# Designing a minibinder for a Gilsonvirus KTSC domain

The binder covers a surface of strands, loops and a short helix on a KTSC domain-containing protein from Gilsonvirus. All structures and outcomes here are computational predictions, untested by experiment.

Target: MFIDDPSIFLKDAEDETYVGLDSYSGGYPYRATTLKEVHFFSTVEEAEEYANHWPGRFTIHRLTSMNSERIS

Starting minibinder, 91 residues: PIRYDAKATLESGRTYLYSPDELNAAPATTADAARRQTAALAMRRVVREEMGAEPDRFLLLLSKDGREAVVLVRVGGRRLRIAVEFTRVNQ

Each variant alters the binder and is compared with the reference, the best design so far.

## 1. R36N/E68M

Problem: Helix residue Arg36 grazes target Asn67. Glu68, on strand 4, contacts target Thr34 and Leu35, hydrogen-bonding to the former and to the latter's backbone. What does R36N/E68M do?

Solution: The pair is predicted to weaken binding greatly, leaving no reliable pose. Methionine cannot replace those hydrogen bonds, but either substitution could be responsible.

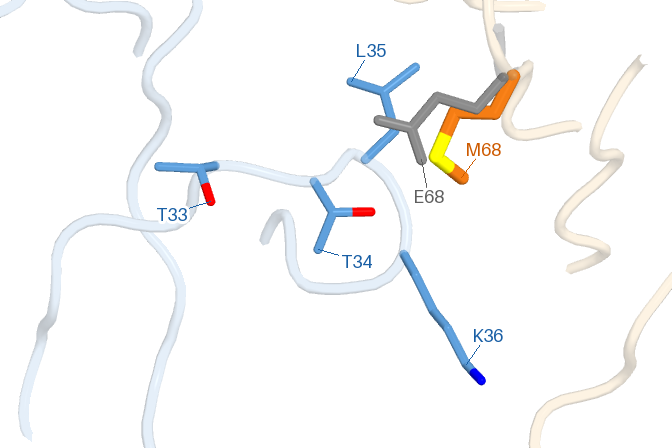
E68M overlaid on the earlier pose near target Thr34 and Leu35, with the old side chain gray, the new orange and the target blue. Dashes in these pictures mark polar contacts in a single prediction; the text follows the consensus of the predictions, so the two can differ.

## 2. L59F

Problem: Leu59, on strand 3, rests against target Phe2, Leu63, Thr64 and Ser65. How does L59F fare?

Solution: The modelled interaction gets weaker. Phenylalanine touches the same residues, so contacts do not explain the loss.

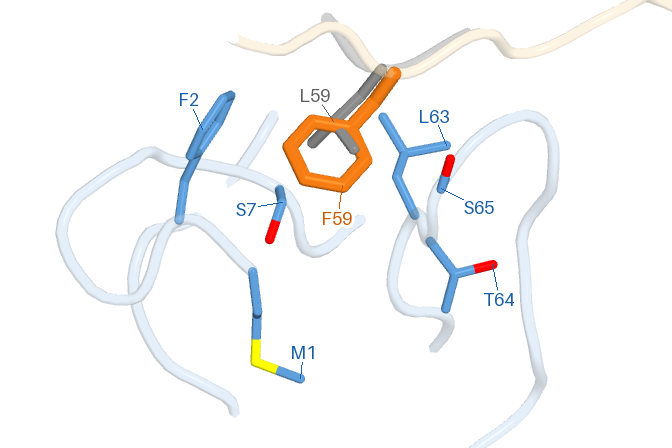
L59F near target Phe2 and Leu63.

## 3. K64D/A83W

Problem: Loop residue Lys64 makes a backbone hydrogen bond with target Glu16, and Ala83, on strand 5, touches target Lys36. What follows from K64D/A83W?

Solution: The pair is predicted to strengthen binding and becomes the reference. Asp64 forms a salt bridge with target Lys11, though near like-charged Glu16, while Trp83 spreads over target Thr34, Leu35 and Lys36. Either could supply the gain.

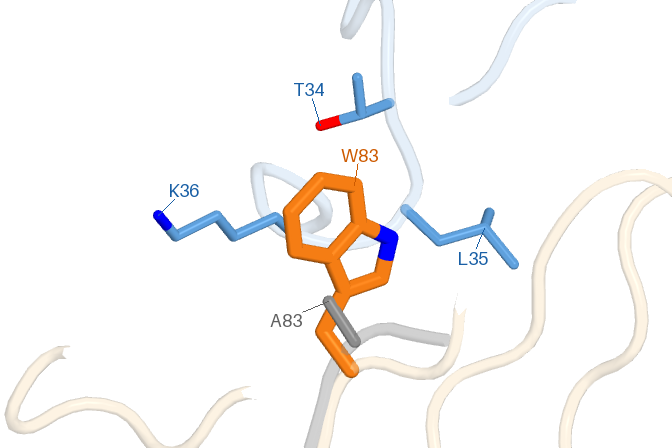
A83W near target Thr34, Leu35 and Lys36.

## 4. E68Q/V70A

Problem: Glu68 bonds to the target's Leu35 backbone, and its strand neighbour Val70 touches target Leu35 and Phe40. What about E68Q/V70A?

Solution: The modelled interaction weakens. Glutamine keeps the bond, but alanine falls short of Phe40. Lost hydrophobic packing is a plausible cause, though the lost charge may also matter.

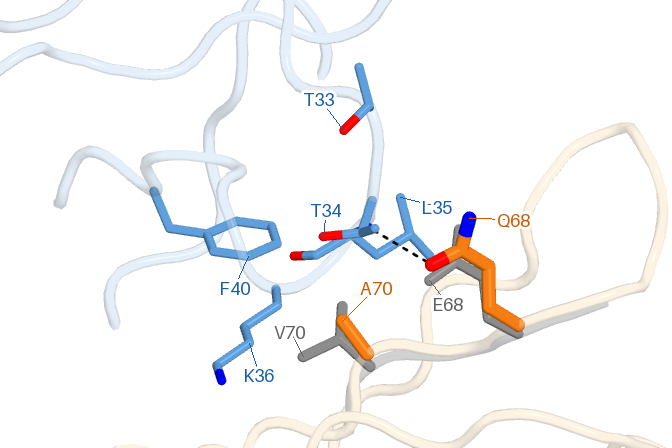
E68Q/V70A near target Leu35 and Phe40.

## 5. R81K

Problem: Arg81, on strand 5, lies against target Phe40 and hydrogen-bonds to the backbone of target Leu35, Lys36 and Val38. What does R81K change?

Solution: Predicted binding holds steady, and Arg81 stays. Lysine loses only the Leu35 bond, suggesting that either long, positive side chain serves.

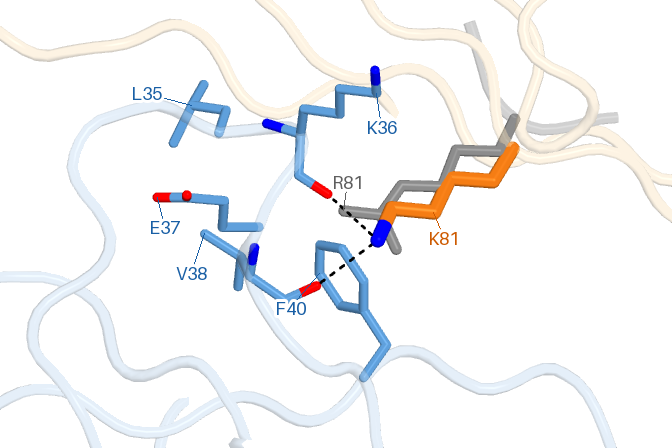
R81K near target Lys36, Val38 and Phe40.

## 6. R57Y

Problem: Arg57, on strand 3, leans on target Phe2. How does R57Y compare?

Solution: The modelled interaction is about the same, so arginine remains. Tyrosine hydrogen-bonds to target Asp5 instead, perhaps an even trade.

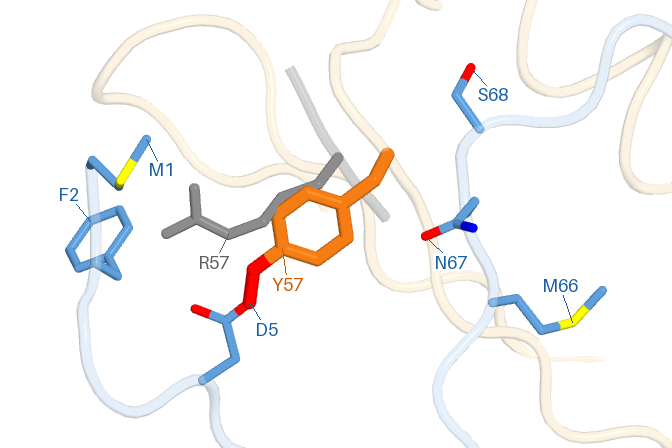
R57Y near target Phe2 and Asp5.

## 7. W83R

Problem: Trp83 covers target Thr34, Leu35 and Lys36. What happens with W83R?

Solution: Predicted binding weakens sharply, and no dependable pose emerges. Arginine lacks the broad ring and may be repelled by Lys36.

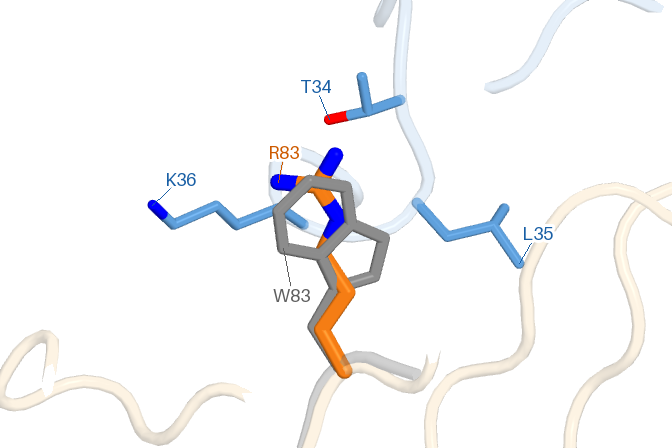
W83R overlaid on the earlier pose near target Leu35 and Lys36.

## 8. L61M

Problem: Leu61, on strand 3, meets target Phe9, Tyr18, Leu35 and Leu63. What does L61M do?

Solution: Predicted binding is essentially unchanged, and the reference stands. Methionine also reaches target Phe40, but binder Asp64 loses its salt bridge, possibly cancelling any benefit.

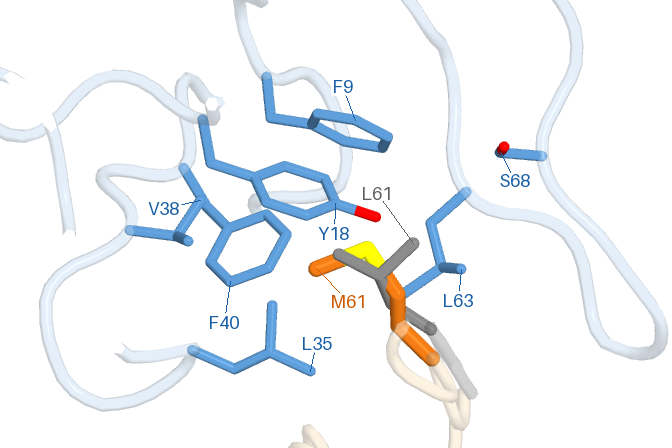
L61M near target Phe9, Leu35 and Phe40.

## 9. R36D

Problem: Arg36 now hydrogen-bonds to the backbone of target Met66. What is the effect of R36D?

Solution: The modelled interaction stays level, and arginine is retained. Aspartate simply touches Met66. This tolerance suggests, without proving, that E68M caused the loss in variant 1.

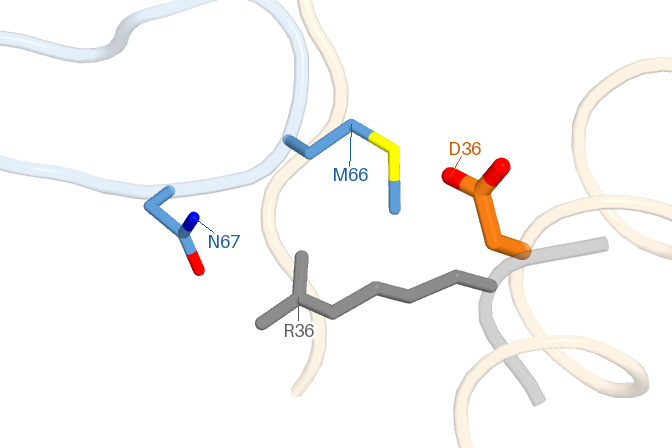
R36D near target Met66 and Asn67.

## 10. E68V

Problem: Glu68 sits against target Thr34 and Leu35, bonding to the latter's backbone. How does E68V fare?

Solution: It is predicted to weaken binding severely, with no trustworthy pose. Valine is short and nonpolar, so it probably leaves that backbone without a partner.

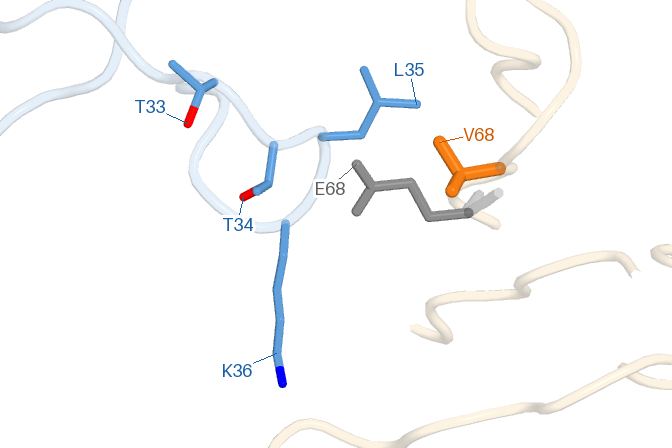
E68V near target Thr34 and Leu35.

## 11. D65N

Problem: Loop residue Asp65 has no consistent contact with the target. What does D65N do?

Solution: The modelled interaction gets much stronger, making this the reference. Asn65 and binder Asp64 both gain backbone hydrogen bonds with target Glu16. Removing a negative charge likely lets the loop settle beside that glutamate.

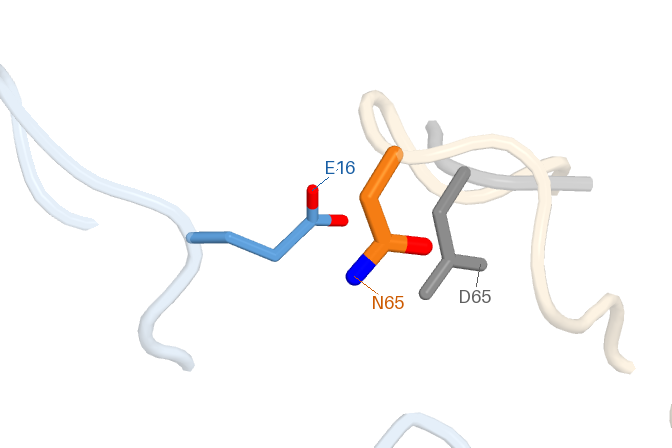
D65N near target Glu16.

## 12. L61N

Problem: Leu61 now touches target Phe9, Leu35, Phe40 and Leu63. What follows from L61N?

Solution: It is predicted to strengthen binding and is carried forward. Asparagine keeps only Phe9 of these partners but hydrogen-bonds to target Ser68, while binder Arg36 gains bonds to the backbone of target Ser65 and Met66. These polar links apparently outweigh the lost packing.

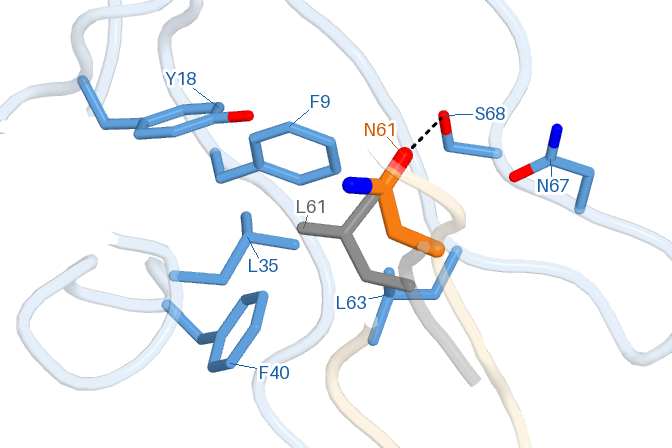
L61N near target Phe9 and Ser68.

## 13. S63K

Problem: Loop residue Ser63 only brushes target Glu16, Tyr18 and Leu35. What about S63K?

Solution: The modelled interaction gets far weaker, and the binder cannot be placed reliably. Although lysine could complement Glu16, there may be no room for it.

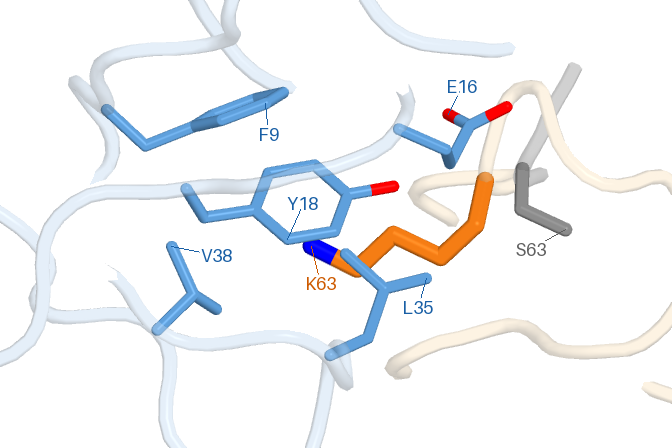
S63K overlaid on the earlier pose near target Glu16, Tyr18 and Leu35.

## 14. L60S

Problem: Leu60, on strand 3, pairs backbone to backbone with target Thr64 and Ser68 and rests on target Met66. What does L60S change?

Solution: It is predicted to weaken binding. Serine keeps only the Thr64 bond, and binder Arg36 loses its contacts with target Ser65 and Met66. Leucine's packing probably steadies the strand pairing.

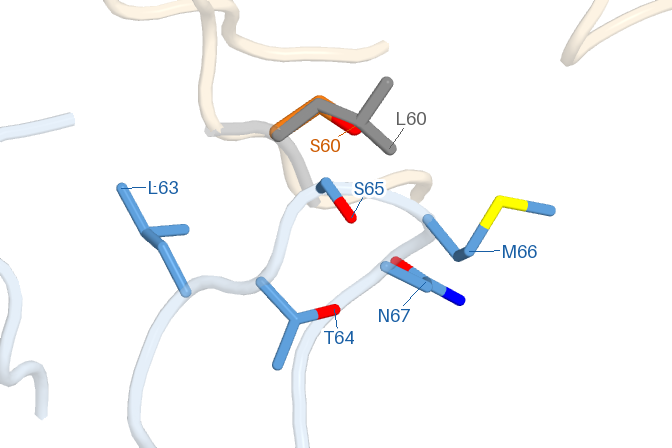
L60S near target Thr64 and Met66.

## 15. E68L

Problem: Glu68 still contacts target Thr34 and bonds to the Leu35 backbone. How does E68L compare?

Solution: Predicted binding becomes far weaker, without a credible pose. Leucine is closer to glutamate in size than valine is, which points to hydrogen bonding as the missing feature.

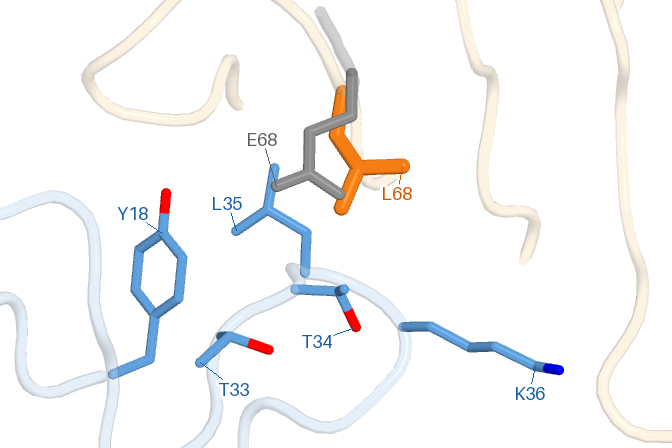
E68L overlaid on the earlier pose near target Thr34 and Leu35.

## 16. F58H

Problem: Phe58, on strand 3, hardly reaches target Ser65. What happens with F58H?

Solution: The modelled interaction is much the same, and phenylalanine stays. Histidine bonds to the Ser65 backbone as binder Arg36 lets go of it, so the two changes may cancel.

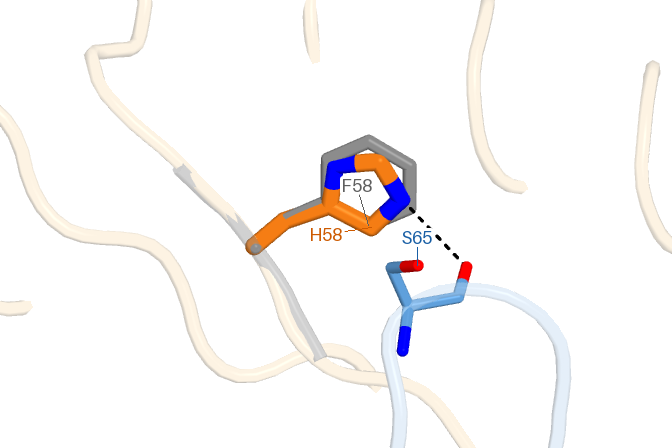
F58H near target Ser65.

## 17. W83A

Problem: Trp83 now lies on target Leu35 and Lys36. What does W83A do?

Solution: It is predicted to weaken binding greatly. Alanine reaches only Lys36, so the ring's wider coverage appears important. This supports a role for A83W in variant 3's gain.

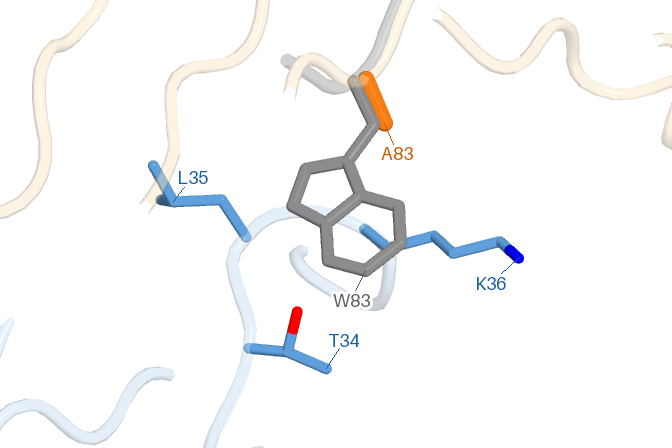
W83A near target Leu35 and Lys36.

## The best design

Variant 12 carries L61N/K64D/D65N/A83W and is predicted to bind far more strongly than the start, with a confidently modelled interface.

Sequence: PIRYDAKATLESGRTYLYSPDELNAAPATTADAARRQTAALAMRRVVREEMGAEPDRFLLNLSDNGREAVVLVRVGGRRLRIWVEFTRVNQ

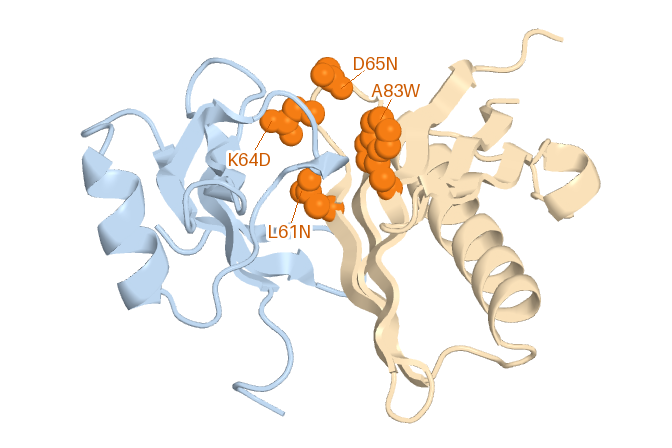
The final complex, with the target pale blue, the binder pale orange and substituted side chains as orange spheres.

## What this target wants

Around target Leu35, the predictions favor a broad aromatic at binder position 83, a hydrogen-bonding glutamate at 68, arginine or lysine at 81 and, less certainly, valine at 70. Along the target strand, they favor leucines at binder positions 59 and 60, with asparagine at 61 reaching target Ser68. Beside target Glu16, they favor a small residue at binder position 63 and neutral asparagine at 65. Binder Asp64 pairs with target Lys11, though its contribution is never isolated.

The predictions argue against nonpolar side chains at binder position 68, alanine or arginine at 83, phenylalanine at 59, serine at 60, lysine at 63 and aspartate at 65. Binder positions 36, 57 and 58 appear more forgiving.